# Fitting a two-helix minibinder to a NadR/Ttd14 AAA domain

Aromatic rings and charged side chains share this site on a NadR/Ttd14 AAA domain-containing protein from Bacteroidota. The chemical problem is to cover greasy surface without stranding polar groups away from water.

Target sequence: MESKLFVITGGPGAGKTTLLNAMKSDGYNIVPEVARTIIRKETALNGDALPWKNKQLYTDKMIGASLLDYNRATASQPNEICFFDRSILDAVCYADMIGYALSTETMKKVLNCSYNPKVFILPPWKEIYQTDNERKQDWQEAVHTYFQMKSTYEKYGYEVINVPIGNINKRKEFVLTQIK

Starting binder: MTKEEKIKELKEELEEYKKKFDKTMKIYFKAIDENESKEIQDALFKKGATILKIMFALKRRISELE

Predicted structure:
């Protein structure tokens, strides 16, 4: 039986938040991304698990929080469709990009997380990166992150599906059609 | 060839690859929007990824010489 846990991923500015809010308004369960909560808590505690302080510790926090979210979703309502705003594999992708080799023990836990084989990715929009020097470099970095995300999910056996650009209703209908 | 001449050569090559990258990505995202076949999208993705790898290698080489 295929998992009903569907990952939606993508970089900032790709429209992911708007899409997930539309899904939530339709009554779907949404598991929010872990990064915002980690940053908020670490900042309040004056802790070091932040991307600008200790990237490895931050990565460990993302993996731990993602495991908890996965386990809760599989335990609570396993037969209901649930959309994940990113997944544990986004944390693995980040680890690879910063050159952090995850332990064999950590990777065993990662590999025990099985999402639906179809993963949706929102591509970066060139139009928000059209301005001159600084924005052109930001766009190339956004595209690099997109390539890394897509390649990471594919490496772990997922079918990565690009969500076409369009209004929110069209994007929502595209995703829902793909999952039947 | 002097160090400065090599840096200039590498920067010129990088600019040519930036142009190739921009063209390829425009075609790739258009293919996504038009829902072209998976085979076409994958081929364009691989081409774009290859160009980007070359660009990052050129940027690193320039940084090492500067």
């Amino acid at each position: 039986m295929e998992s009903k846990l569907f990952v939606i991923t993508g970089g900032p500015g790709a429209g992911k938040t708007t899409l997930l809010n539309a899904m939530k308004s339709d009554g779907y369960n949404i598991v929010p991304e872990v990064a915002r909560t980690i940053i908020r808590k670490e900042t309040a505690l004056n802790g070091d698990a932040l991307p600008w302080k200790n990237k490895q510790l931050y990565t460990d926090k993302m993996i731990g929080a993602s495991l908890l979210d996965y386990n809760r979703a599989t335990a609570s309502q396993p037969n209901e469709i649930c959309f994940f705003d990113r997944s544990i594999l986004d944390a693995v992708c980040y680890a690879d990009m910063i050159g952090y080799a995850l332990s064999t023990e950590t990777m065993k836990k990662v590999l025990n997380c099985s999402y639906n084989p179809k993963v949706f990715i929102l591509p970066p929009w060139k139009e928000i990166y059209q301005t001159d020097n600084e924005r052109k470099q930001d766009w190339q970095e956004a595209v690099h992150t997109y390539f890394q995300m897509k390649s990471t999910y594919e490496k772990y056996g997922y079918e990565v599906i690009n969500v076409p650009i369009g209004n929110i209703n069209k994007r929502k209908e595209f995703v829902l059609t793909q999952i039947k | 060839m002097t160090k400065e001449e090599k840096i200039k050569e590498l920067k010129e090559e990088l600019e040519e690859y930036k142009k190739k990258f921009d063209k390829t990505m425009k075609i790739y995202f258009k293919a996504i929007d038009e829902n072209e076949s998976k085979e076409i999208q994958d081929a364009l993705f691989k081409k774009g990824a290859t160009i980007l790898k070359i660009m990052f290698a050129l940027k690193r080489r320039i940084s090492e010489l500067e």

Nobody has measured binding here; every structure and outcome is a computer prediction. The binder has 66 residues, so numbers above 100 always belong to the target. Each step modifies the current lead, initially the starting binder, and is compared with it.

## The middle of helix 2

Problem: How does F to L at position 45 change binding?

Solution: It sharply erodes predicted binding. The binder's F45 rests against target Y146, F147 and K150, while the leucine variant yields no reliable complex. The smaller side chain probably covers this patch less well.

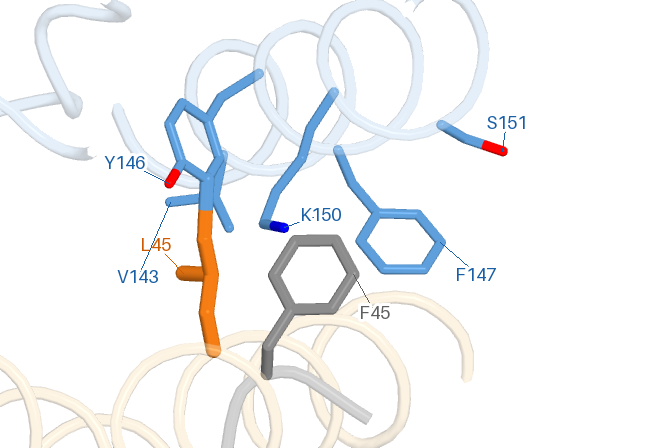
F to L at position 45 near target Y146, F147 and K150, with the old side chain gray, the new one orange and target residues blue. Each close-up shows one of several predicted models, with close polar atoms joined by dashes; the text follows the consensus of the predictions, so the two can differ.

Problem: Is binding preserved, improved or reduced following L to F at position 44?

Solution: Preserved, the prediction says. Neither side chain keeps hold of the target, and losing the hydrogen bond from binder Q41 to target N162 has little apparent cost. The lead stays.

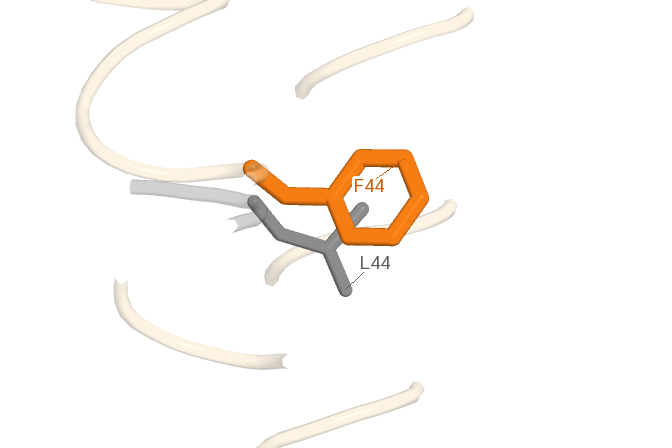
L to F at position 44, with no target residue close enough to draw.

Problem: Might the variant with A to R at position 49 bind more poorly?

Solution: No; better binding is expected. Arginine keeps alanine's contact with target F147 and adds a hydrogen bond to S151. Its hydrocarbon stem and polar tip plausibly suit a ring beside a hydroxyl. Binder F29 and M55 also gain contacts, although Y28 and Q41 lose hydrogen bonds to N162. This becomes the current lead.

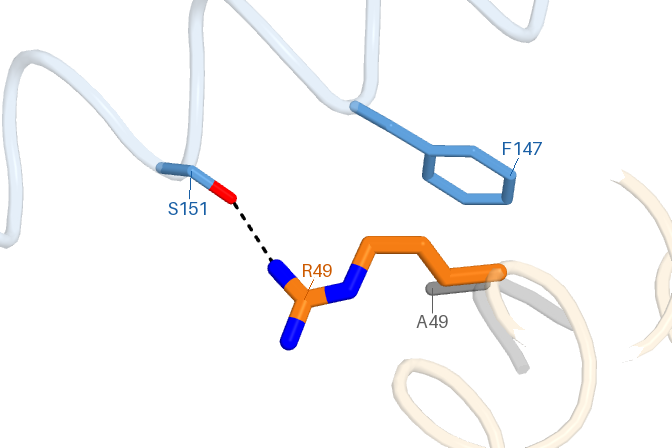
A to R at position 49, beside target F147 and S151.

Problem: Should I prioritize G to S at position 48?

Solution: No particular reason; predicted binding is about the same. Glycine only grazes target F147, whereas serine settles against it. The hydrogen bonds to N162 return, but binder D22 loses a salt bridge to K126, and D42 nears the like-charged E154. These changes may cancel. G48 stays.

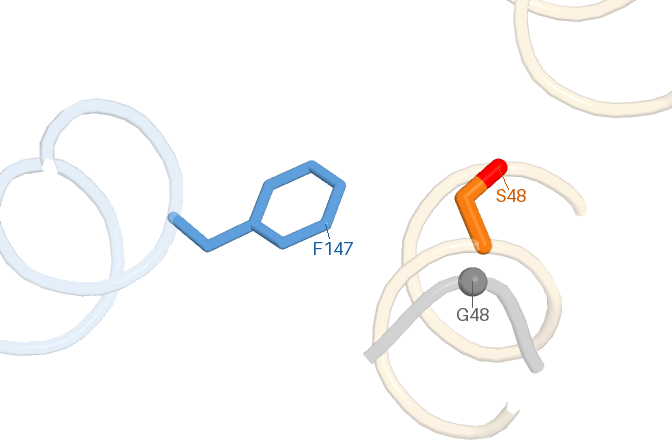
G to S at position 48, beside target F147.

## Contacts along both helices

Problem: What do I to Q at position 32, F to Y at position 45 and K to A at position 59 together do to binding?

Solution: They erode it in the model. On helix 1, Q32 adds hydrogen bonds to target Y146 and N162. On helix 2, Y45 keeps phenylalanine's contacts, while A59 gives up lysine's hydrogen bond to Q140. No single substitution can be blamed, and none is kept.

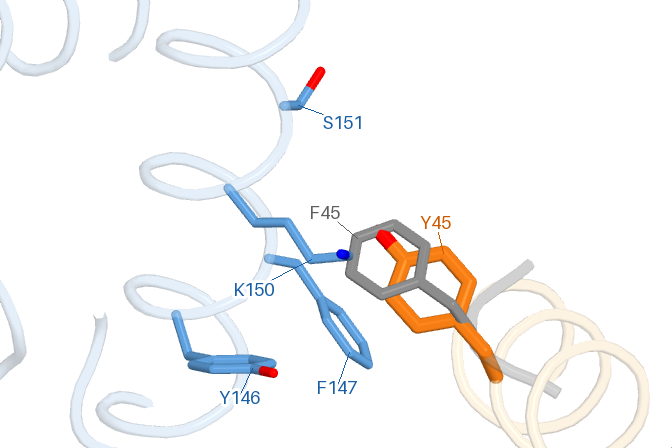
F to Y at position 45, among target Y146, F147, K150 and S151.

Problem: Does R to L at position 49 preserve, improve or reduce binding?

Solution: It greatly reduces predicted binding, leaving no dependable pose. Leucine cannot hydrogen-bond to target S151, but neither could the original alanine, so its branched bulk may also fit poorly beside F147. R49 stays.

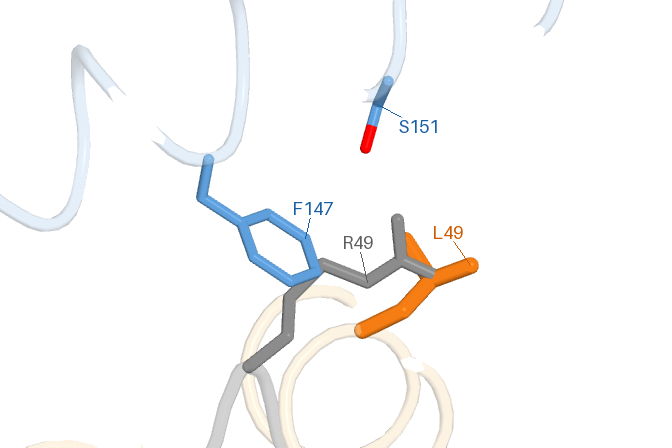
R to L at position 49, near target F147 and S151.

Problem: Might G to F at position 48 weaken binding?

Solution: Yes, much poorer binding is expected, and the model cannot place the binder with confidence. Glycine and serine both fit beside target F147, which suggests room for a small residue but not a ring.

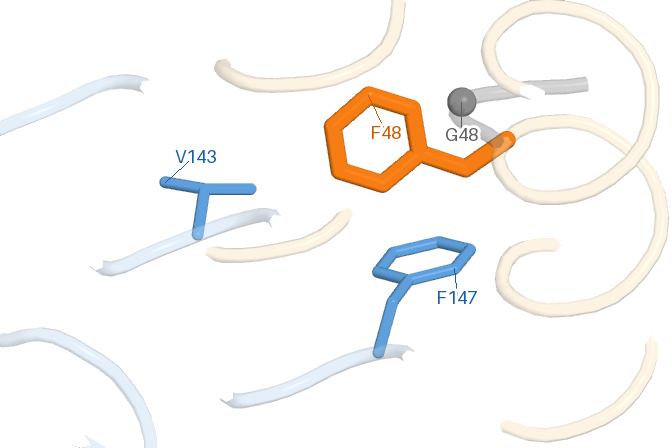
G to F at position 48, near target V143 and F147.

Problem: Is I to M at position 32 worth prioritizing?

Solution: No; predicted binding falls steeply. Isoleucine leans on target N162, while methionine gives no trustworthy complex. A compact, branched shape may matter, though the contacts do not settle this.

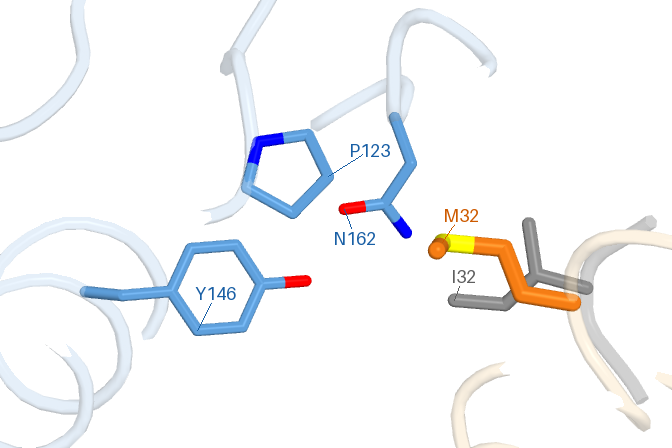
I to M at position 32, near target P123, Y146 and N162.

Problem: How do M to T at position 25, F to Y at position 29 and M to F at position 55 affect binding?

Solution: Together they lower predicted binding. On helix 1, M25 lies against target V143 and F147, but the shorter threonine only brushes V143. Y29 trades contact with Y146 for W139 and P124, hydrogen-bonding to the latter's backbone. F55, like methionine, touches Q140. Lost packing at 25 is a plausible but untested cause, and the lead stays.

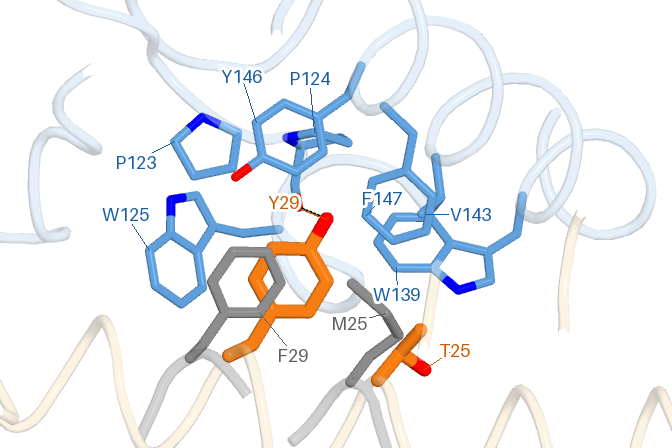
F to Y at position 29 and M to T at position 25, near target P124, W139, V143 and F147.

Problem: With R49 now present, is binding preserved, improved or reduced by F to L at position 45?

Solution: Reduced, according to the model, though less severely than before. Leucine still reaches target F147 and K150, as phenylalanine does. The contacts leave the drop unexplained, but a flat ring may fill the space better. F45 stays.

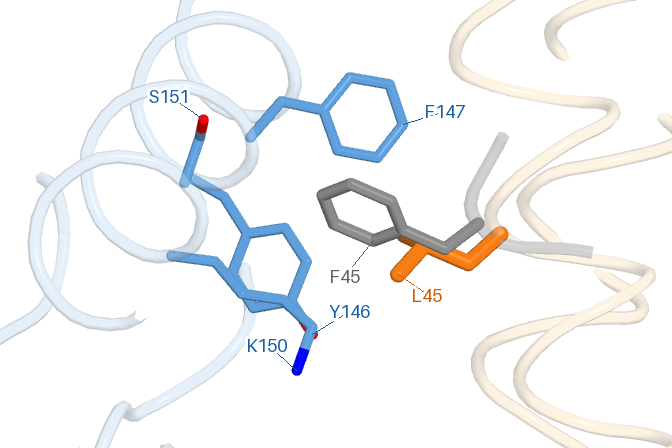
F to L at position 45, near target F147 and K150.

## Helix 1 and its neighbors

Problem: Might the variant with K to D at position 18 bind more poorly?

Solution: No; it is predicted to bind better. Lysine scarcely meets target Q140, whereas aspartate hydrogen-bonds to it and forms a salt bridge with K136. Reversing the charge beside a target lysine probably explains the gain. D18 joins the current lead.

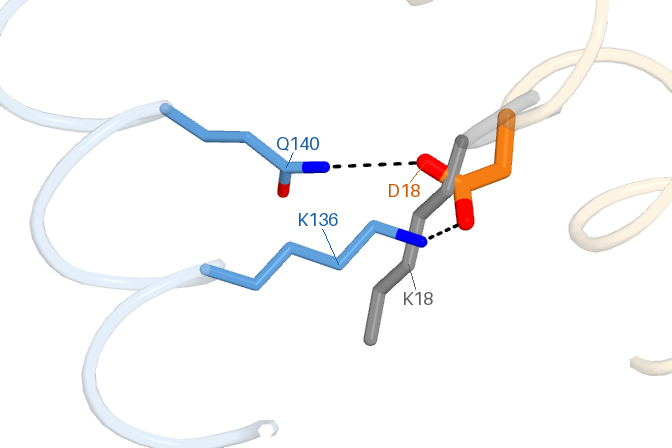
K to D at position 18, beside target K136 and Q140.

Problem: Should I prioritize combining D to M at position 22, F to I at position 29 and K to R at position 59?

Solution: Yes; predicted binding rises greatly. M22 exchanges aspartate's salt bridge with target K126 for packing against I128 and W139. Position 29 shifts from P123 and P124 to W125 and I128. R59 retains the hydrogen bond to Q140 and also reaches Q137. Binder M25 and Y28 now meet W125 too, suggesting a broader hydrophobic seal over this target loop. The credit cannot be divided, and all three enter the current lead.

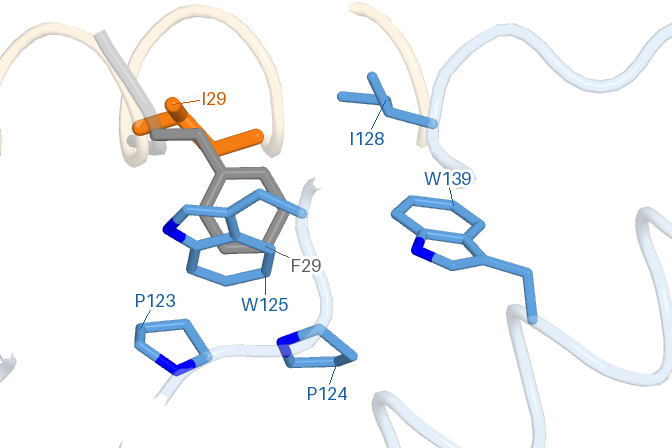
F to I at position 29, near target P123, P124, W125 and I128.

Problem: How does Y to H at position 28 change binding?

Solution: It severely erodes predicted binding. Histidine keeps the hydrogen bond to target Y146 but loses contact with W125. Binder M25 and I29 also leave W125, and M22 leaves I128, despite new contacts elsewhere. Tyrosine's larger ring seems to support the whole cluster, and it stays.

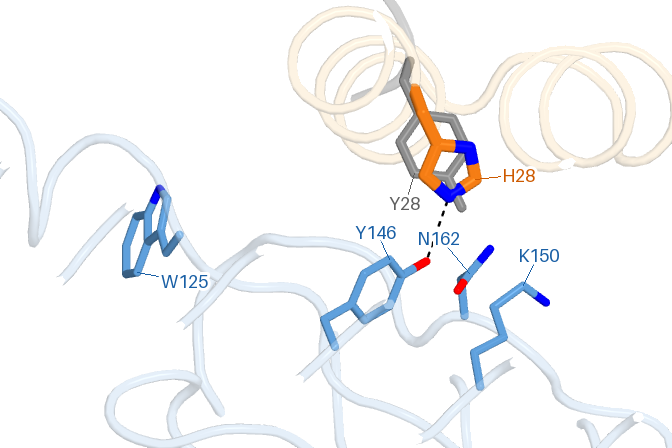
Y to H at position 28, near target W125 and Y146.

Problem: Is binding preserved, improved or reduced following E to D at position 34?

Solution: Preserved, in the prediction. Both side chains are acidic, and neither makes lasting contact with the target. The lead is unchanged.

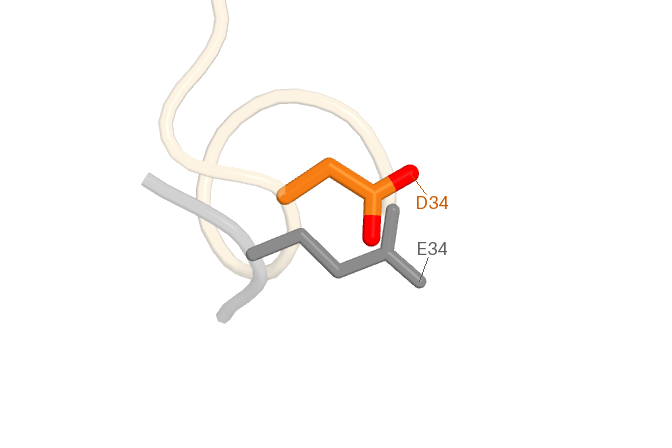
E to D at position 34, with no target residue close enough to draw.

## The aromatic center

Problem: Might F to L at position 21, M to L at position 25 and L to S at position 52 together weaken binding?

Solution: Yes, far poorer binding is expected. L21 keeps only target V143, dropping W139, Q140 and F147. L25 loses W125. S52 hydrogen-bonds to H144 but gives up Q140 and V143. New polar contacts from binder E15 and R49 apparently cannot repay the lost packing, though the substitutions' individual costs are unknown. None is kept.

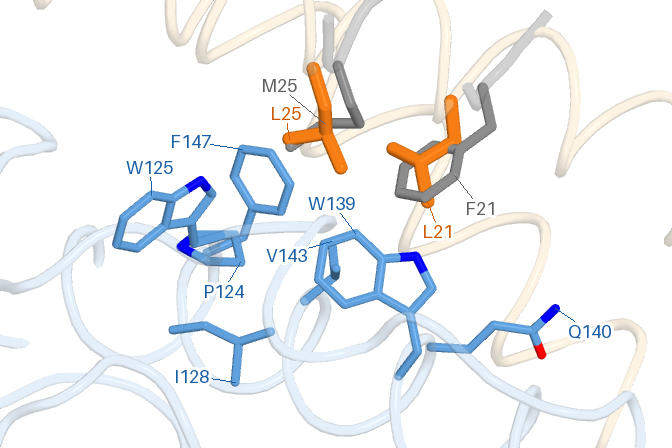
M to L at position 25 and F to L at position 21, near target W125, W139, V143 and F147.

## What this target wants

The best design carries D18, M22, I29, R49 and R59. Its interface is modelled with confidence, and it is predicted to bind far better than the starting binder.

Best design: MTKEEKIKELKEELEEYDKKFMKTMKIYIKAIDENESKEIQDALFKKGRTILKIMFALRRRISELE

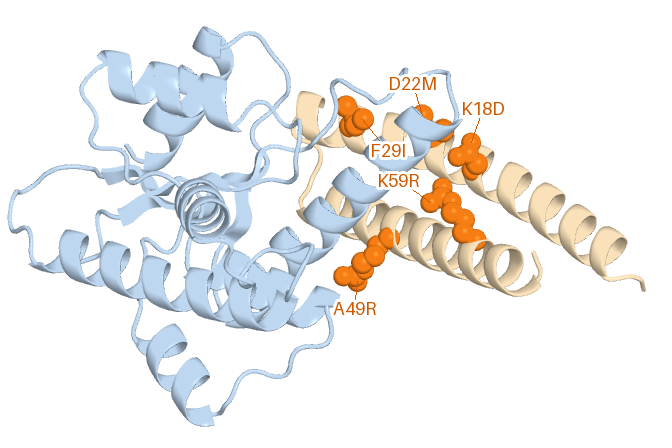
The whole complex, with the target pale blue, the binder pale orange and side chains that differ from the start as orange spheres.

The predictions favor a broad hydrophobic face. Binder F21, M25 and L52 cover the target's V143 and F147, while M22, M25, Y28, I29 and I32 spread across W125, I128 and W139. Positions 28 and 45 do best with tyrosine and phenylalanine, and 32 with isoleucine. Support for 21, 22, 25, 29, 52 and 59 comes only from grouped substitutions.

Around that face, the predictions favor matched polar partners: an acid at 18 for target K136 and Q140, arginine at 49 for F147 and S151, and a long hydrogen-bond donor at 59 for Q140. Positions 34 and 44 tolerate the changes tried. Avoid bulk at 48, leucine at 49, methionine at 32, and trading central packing for extra hydrogen bonds.